Designing a minibinder against a Clostridium DUF2892 protein

The surface covered by the binder was mostly helical, formed by stretches near both ends of the target chain and bordered by loops. The target was a DUF2892 domain-containing protein from Clostridium, and the binder a helical protein of 80 residues. All structures and outcomes here were predicted by computation, and none was measured experimentally.

Target sequence: MEINSVDIIRELLLKDNKSKSRFIPNSLERVRKNSNYKDNLRIVNDIINNVNYYKDKDEEFINKRIYEISMEWDIERILETHASILILTGLIFGTCINRKWYLLSATAGAFLLQYAIQGWCLPIIPLRKAGVKTPYEICTEIIALKVLTYQKNN

Starting binder: SSEELKELYKQIGDTLAYARAVRKKKNTKKINIIIEILEPISGRVAGAIAADEDDELAKIFRRILARINRALEAEVKKLQ

Co-folded model of the target and the binder:
Amino acid sequence: MEINSVDIIRELLLKDNKSKSRFIPNSLERVRKNSNYKDNLRIVNDIINNVNYYKDKDEEFINKRIYEISMEWDIERILETHASILILTGLIFGTCINRKWYLLSATAGAFLLQYAIQGWCLPIIPLRKAGVKTPYEICTEIIALKVLTYQKNN
Amino acid sequence: SSEELKELYKQIGDTLAYARAVRKKKNTKKINIIIEILEPISGRVAGAIAADEDDELAKIFRRILARINRALEAEVKKLQ
Repeated sequence: MEINSVDIIRELLLKDNKSKSRFIPNSLERVRKNSNYKDNLRIVNDIINNVNYYKDKDEEFINKRIYEISMEWDIERILETHASILILTGLIFGTCINRKWYLLSATAGAFLLQYAIQGWCLPIIPLRKAGVKTPYEICTEIIALKVLTYQKNN
Repeated sequence: SSEELKELYKQIGDTLAYARAVRKKKNTKKINIIIEILEPISGRVAGAIAADEDDELAKIFRRILARINRALEAEVKKLQ
């Protein structure tokens, strides 16, 4: 079978995954395995539609898109950044204004700990609905666009 | 499980080395693209080994590697 960009997306993101969710899952696909199936499917369809959009574009546009995607913030970076900001804000305000602000730091730390252990926390739900990708999904889109470049030079 | 991924990583490395050797003889755009496809796949398999992933991921990447090998052999034929 000849190499095809959409086939690679389907192979990497849609194949039947027989690995069951574990209380302490491995590092690689924790978020996808614990995310809502409909949100995962919507993100895969968005990746496929994006790759199809670039089928008619010059290689220069495809390479520019690959660079843009490589700079895209994955869900892990977004969670870590926002949790860190909330923890620091809670510590500063808890010390300088009112001790009740330490609860903000404690809550953010609890969500980050749950995320670190289980690969899921409550804030992931709205982020996945918004279409925020995992590192694995970003890598898959990059590979698919590179395969598209090969197909266009065939 | 871990053994299959390590075998796959070695096979990807061998394929990369071969593709780079072919590029040295005749640098074509298609060989460069094949190398650019293989590099992130090698990284993903290395990450899977470090995470102690199961064999299902190895099966997926082995099928993809087979397609890349066929593309690479087709490009080598054109150089002959």

In the starting model, the binder's second helix lay along target residues Y136 to N154, with its isoleucines against T149, Y150, K146 and V147. Its third helix covered target I8 and L12 and paired arginines with target E11. The binder loop between them reached the target loop around N26 and L28. Each design was made from the best one so far, the working design, and compared with it.

1. E4K+G47K, in the binder's first and second helices, ranked far higher. Position 4 had no steady contact with the target before or after, and the lysine replacing G47 only grazed target L28. Elsewhere, binder I41 came to rest on target I143, and binder E53 gave up its packing against target L28 while gaining a hydrogen bond to S27. Replacing a glycine may have steadied the helix, but the contacts did not explain so large a gain, and neither change was tested alone. Both were carried into the working design.

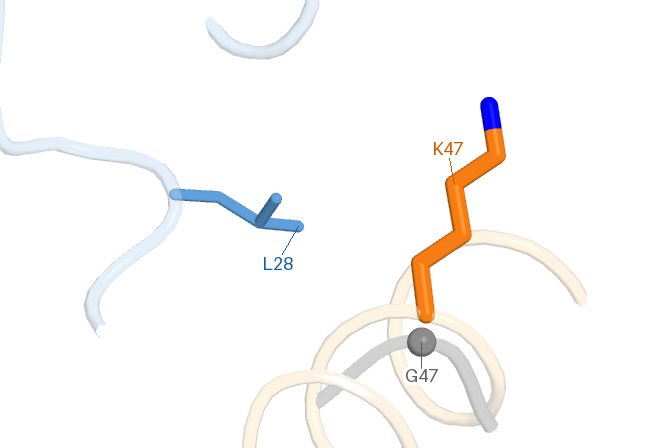
G47K beside target L28, with the old side chain in gray, the new one in orange and target residues in blue. Here and below, any dashes link polar atoms that lie close in one sampled model; the text follows the consensus of the predictions, so the two can differ.

2. R44E+D54L, in the second helix and the following loop, was strongly disfavored by the calculation. R44 had lain against target Y136 and C139, and D54 had hydrogen-bonded to target S19; the variant could not be placed reliably on the target. Glutamate reversed the charge at 44 and leucine could not make the hydrogen bond, so either might have been responsible.

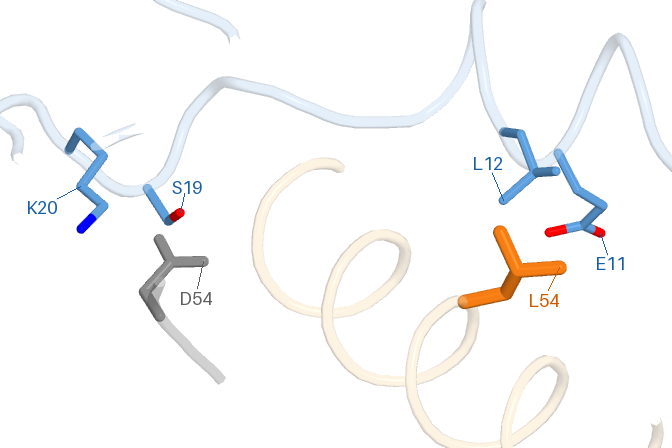
D54L laid onto the earlier design's pose, with target E11, L12, S19 and K20.

3. A71K, in the third helix, was predicted to destabilize the complex severely. The alanine's methyl group had sat against the ring of target Y150, and with lysine no dependable binding pose emerged. The likely reading was that a long, charged side chain could not fit where the helix passed so close to the target.

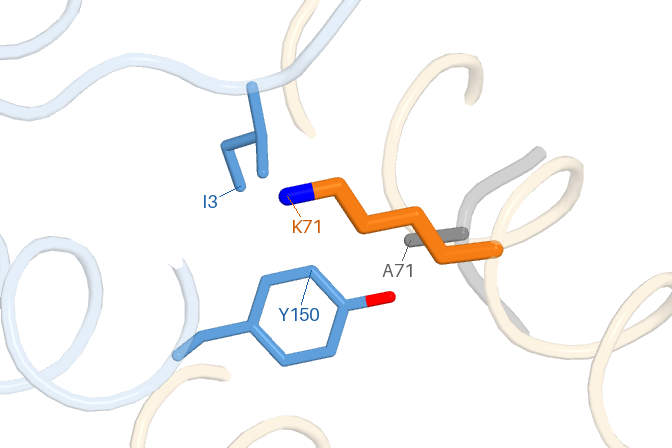
A71K laid onto the earlier design's pose, with target I3 and Y150.

4. I41L, in the second helix, ranked lower. Isoleucine had been seated against target I143, whereas leucine only brushed it. Binder E53 also shifted from target S27 toward L28 and a salt bridge with K33. Since leucine and isoleucine are equally large and similarly hydrophobic, shape probably mattered, with the branch near the backbone suiting I143 better.

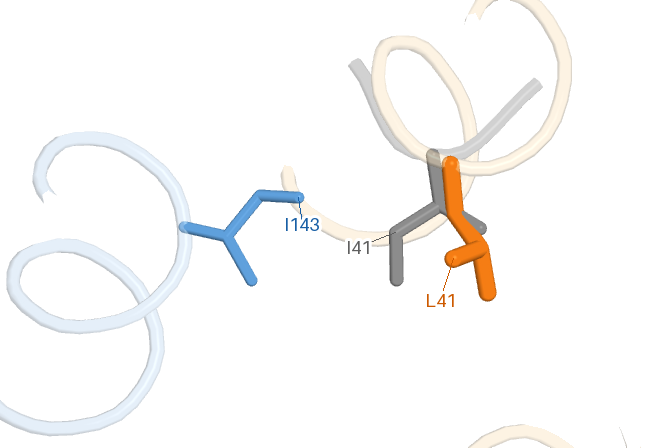
I41L beside target I143.

5. For F61V+R63E, both in the third helix, the predicted effect was strongly negative. F61 had bridged target L12 and Y136, R63 had formed a salt bridge with target E11, and the variant had no trustworthy pose. Valine offered much less hydrophobic surface, and glutamate would have brought like charges together, but the two effects could not be separated.

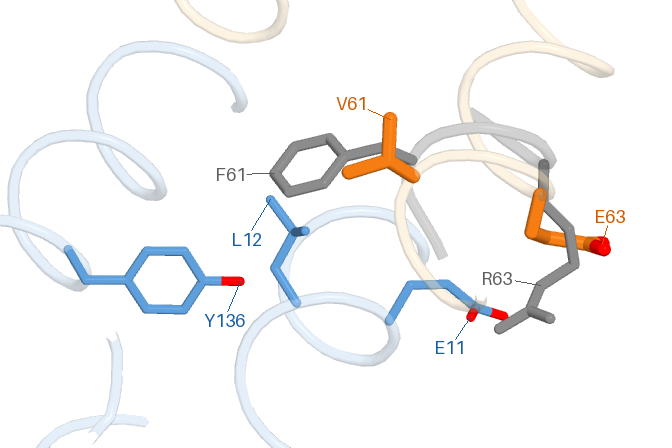
R63E and F61V with target E11, L12 and Y136.

6. A51Y+I60H, in the second and third helices, ranked far lower. A51 had touched target L28, while tyrosine lay against S27 instead. I60 had contacted target E11, L12 and D16; histidine hydrogen-bonded to E11 and leaned on K15, leaving L12. Along the second helix, binder I33, E36 and I41 lost contacts with target N153, K146 and I143, respectively. New contacts from binder E53 to target L28 and K33 evidently did not compensate, and the spread of the losses suggested that the binder had shifted.

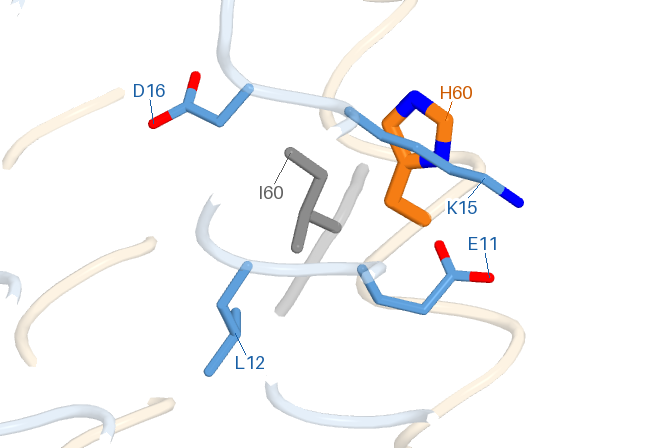
I60H with target E11, L12, K15 and D16.

7. The calculation heavily disfavored E56K+E75Y, at opposite ends of the third helix. E56 had been only marginally in touch with target D16 and S19, while E75 had hydrogen-bonded to target Y150. The variant's position on the target was left uncertain. Trading that hydrogen-bonding carboxylate for a bulky ring was a plausible cause, although the charge reversal at 56 could also have contributed.

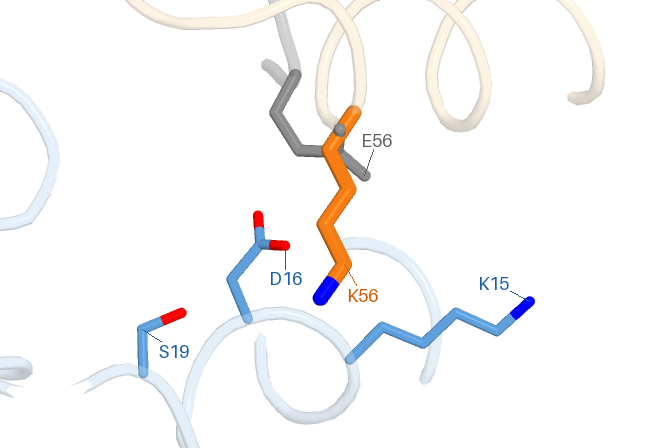
E56K with target K15, D16 and S19.

8. A48G+A51F, both in the second helix, was predicted to be strongly destabilizing. Position 48 went from no steady contact to a glancing one with target L28, and phenylalanine at 51 reached target S27 as well as L28. Binder E53 and R67 gained contacts with target L28 and I3, but binder K30 lost its packing against N154, and the hydrogen bonds from binder E36 to K146 and from E53 to S27 disappeared. As in design 6, a ring at 51 came with losses far along the helix, hinting at crowding, though the glycine may also have loosened the helix.

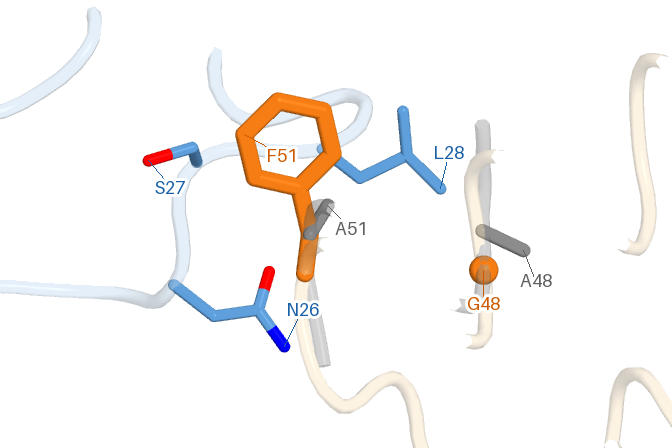
A51F and A48G with target N26, S27 and L28.

9. E53V+R67I, in the loop and third helix, ranked much lower. E53 had hydrogen-bonded to target S27 and the backbone of L28, and R67 had formed a salt bridge with target E11. No reliable complex was predicted. Neither hydrophobic replacement could supply those polar interactions, and it remained unclear which loss mattered more.

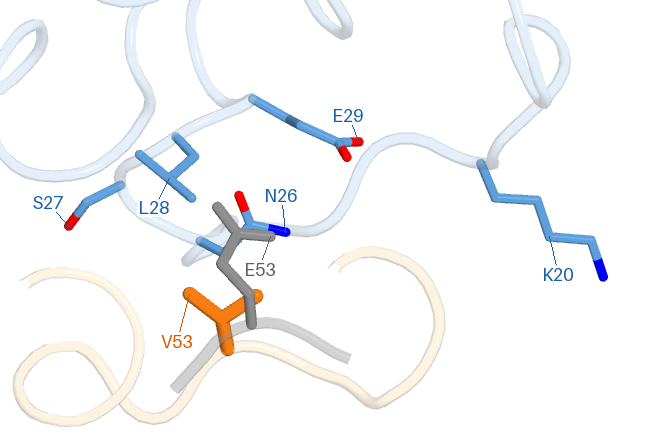
E53V with target K20, N26, S27, L28 and E29.

10. The predicted effect of A71L, in the third helix, was sharply negative. Where alanine had fitted against target Y150, leucine left the binder without a convincing pose. Together with design 3, this pointed to size as the problem, since a hydrophobic replacement failed just as a charged one had.

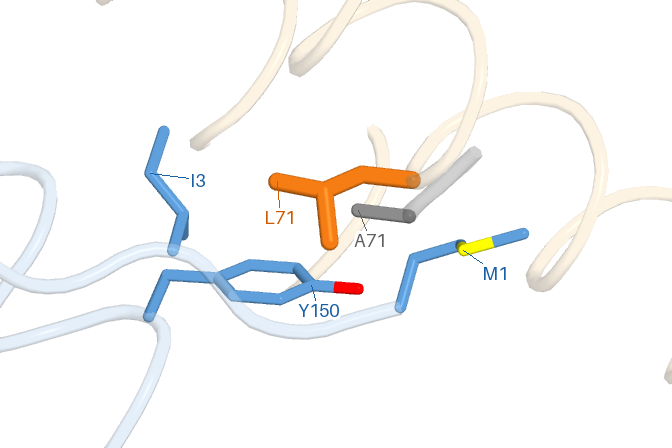
A71L with target M1, I3 and Y150.

11. E53Y+F61L, in the loop and third helix, was disfavored by the calculation. Tyrosine exchanged the glutamate's hydrogen bonds for packing against target N26 and L28 and a hydrogen bond to target K33. Leucine at 61 lost target Y136 and scarcely reached L12. Binder R44 gained hydrogen bonds to Y136 and binder E36 settled against K146, but binder I33 left N153 and I41 left I143. As in design 5, shrinking F61 was a reasonable suspect, though it was not isolated.

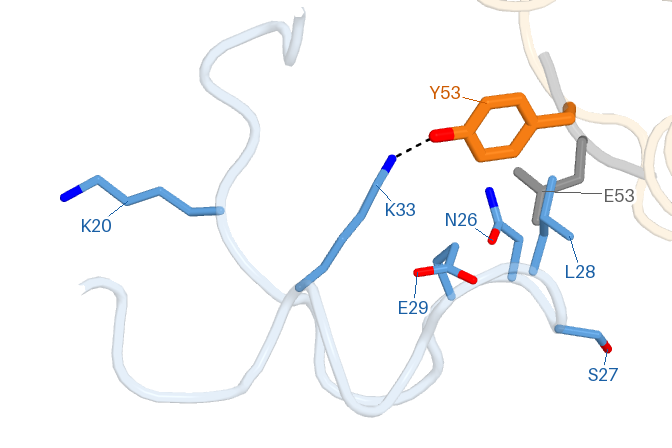
E53Y with target K20, N26, S27, L28, E29 and K33.

12. E53T+A71S, in the loop and third helix, fell far down the ranking. E53 had held target S27 and L28, and A71 had met target Y150, but the variant could not be positioned with confidence. Threonine may have been too short for the target loop. Serine added little bulk, so if it was responsible, position 71 needed to be nonpolar as well as small.

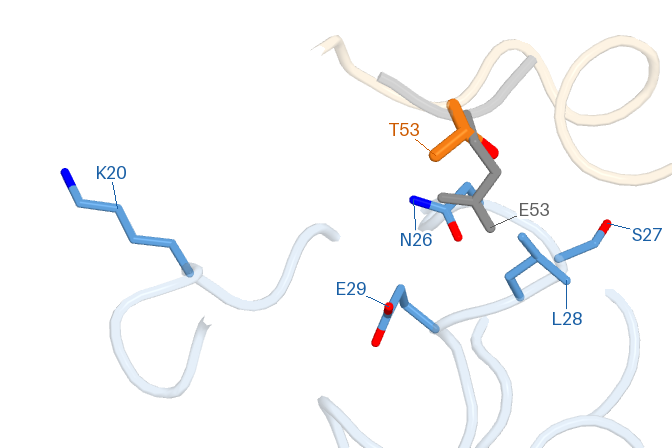
E53T with target K20, N26, S27, L28 and E29.

13. R44Q, in the second helix, was favored by the calculation. Arginine had touched target Y136 and C139, and glutamine kept only C139. Binder E53 moved off target S27 and onto L28. The contacts did not readily explain the gain, but a neutral side chain may have suited this uncharged patch, which would also fit the poor result with glutamate in design 2. R44Q joined the working design.

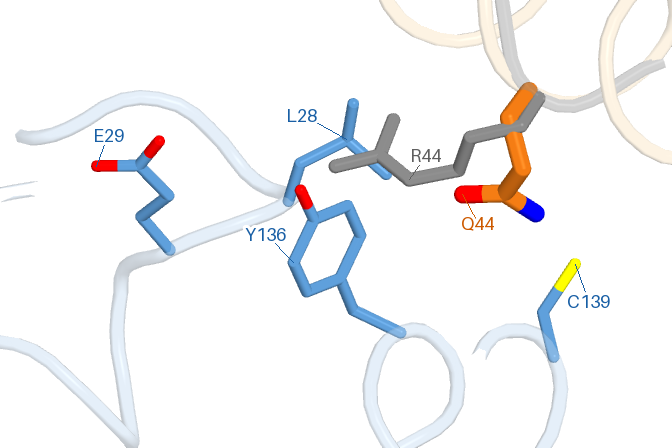
R44Q with target L28, E29, Y136 and C139.

14. K29N, early in the second helix, left the ranking about the same. Lysine had formed a salt bridge with target E59 and rested against N153, whereas asparagine hydrogen-bonded to N153. The salt bridge thus seemed dispensable, or was offset by the new bond. The working design kept K29.

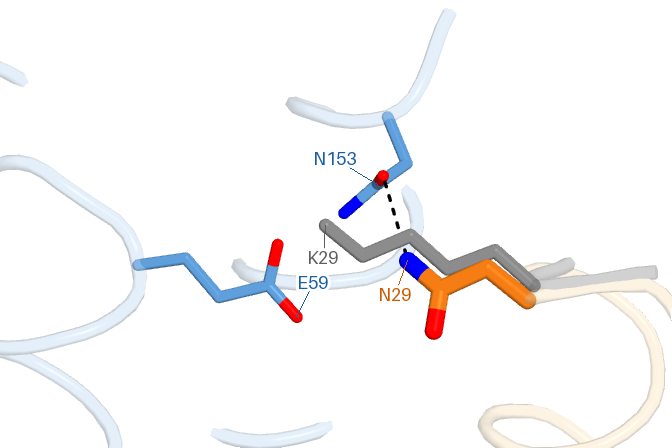
K29N with target E59 and N153.

15. K47N, in the second helix, was predicted to be roughly neutral. Both side chains only skimmed target L28, so a positive charge here appeared unnecessary. If position 47 contributed in design 1, leaving glycine behind may have been what counted. K47 was retained.

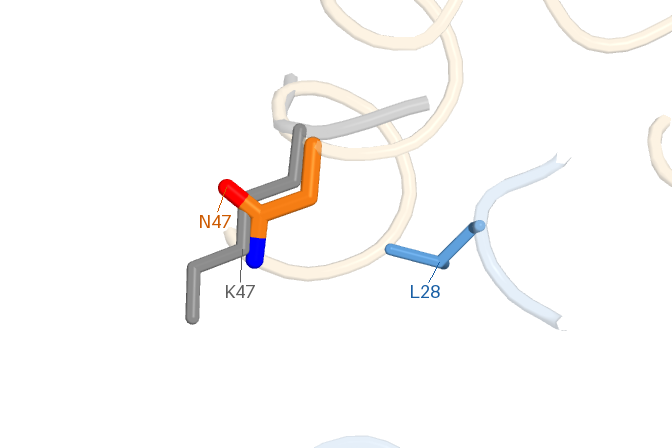
K47N beside target L28.

16. The calculation showed no clear preference for or against E53N, in the loop. Glutamate had contacted target N26 and L28 and hydrogen-bonded to the L28 backbone; asparagine lay against N26 and hydrogen-bonded to it instead. The negative charge therefore seemed inessential, at least when another polar contact took its place. E53 stayed.

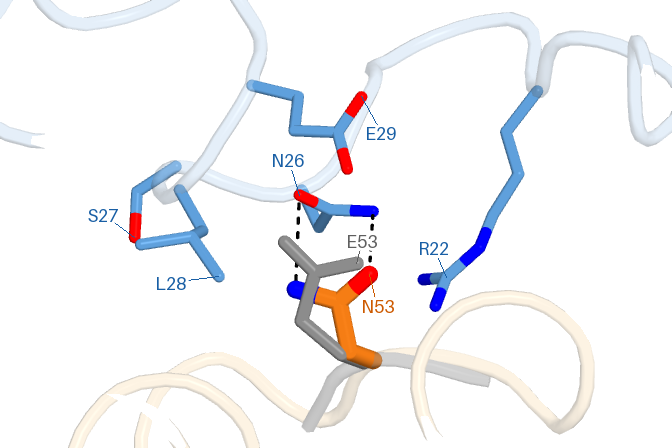
E53N with target R22, N26, S27, L28 and E29.

The best design overall was design 13, carrying E4K+G47K+R44Q. It ranked far above the starting binder, and its interface was predicted with confidence.

Final binder: SSEKLKELYKQIGDTLAYARAVRKKKNTKKINIIIEILEPISGQVAKAIAADEDDELAKIFRRILARINRALEAEVKKLQ

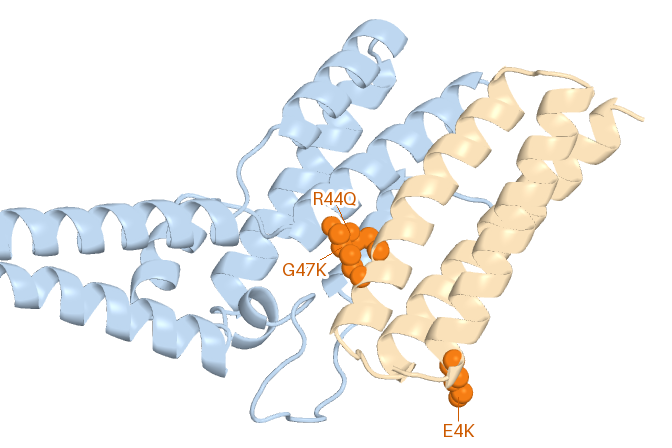
The whole final complex, with the target in pale blue, the binder in pale orange and the side chains that differ from the start as orange spheres.

The predictions favored a close hydrophobic fit with polar contacts around it. In the binder's second helix, I33, I34, I37, P40 and I41 covered the target from I143 to N153, although only 41 was varied, and there isoleucine was preferred to leucine. In the third helix, I60, F61 and I64 covered target L12. The clearest preference was for alanine at 71 against target Y150, where both longer side chains were heavily disfavored. At 44, neutral glutamine beside target C139 ranked above arginine.

Evidence from paired changes was less direct, but it favored keeping binder I60 and F61, the arginines at 63 and 67 opposite target E11, and E75 beside target Y150. It also argued against aromatic rings at binder position 51. Positions 29, 47 and 53 each tolerated asparagine and appeared to be the places with most freedom, although the designs with valine, threonine or tyrosine at 53 all ranked lower, each alongside a second change.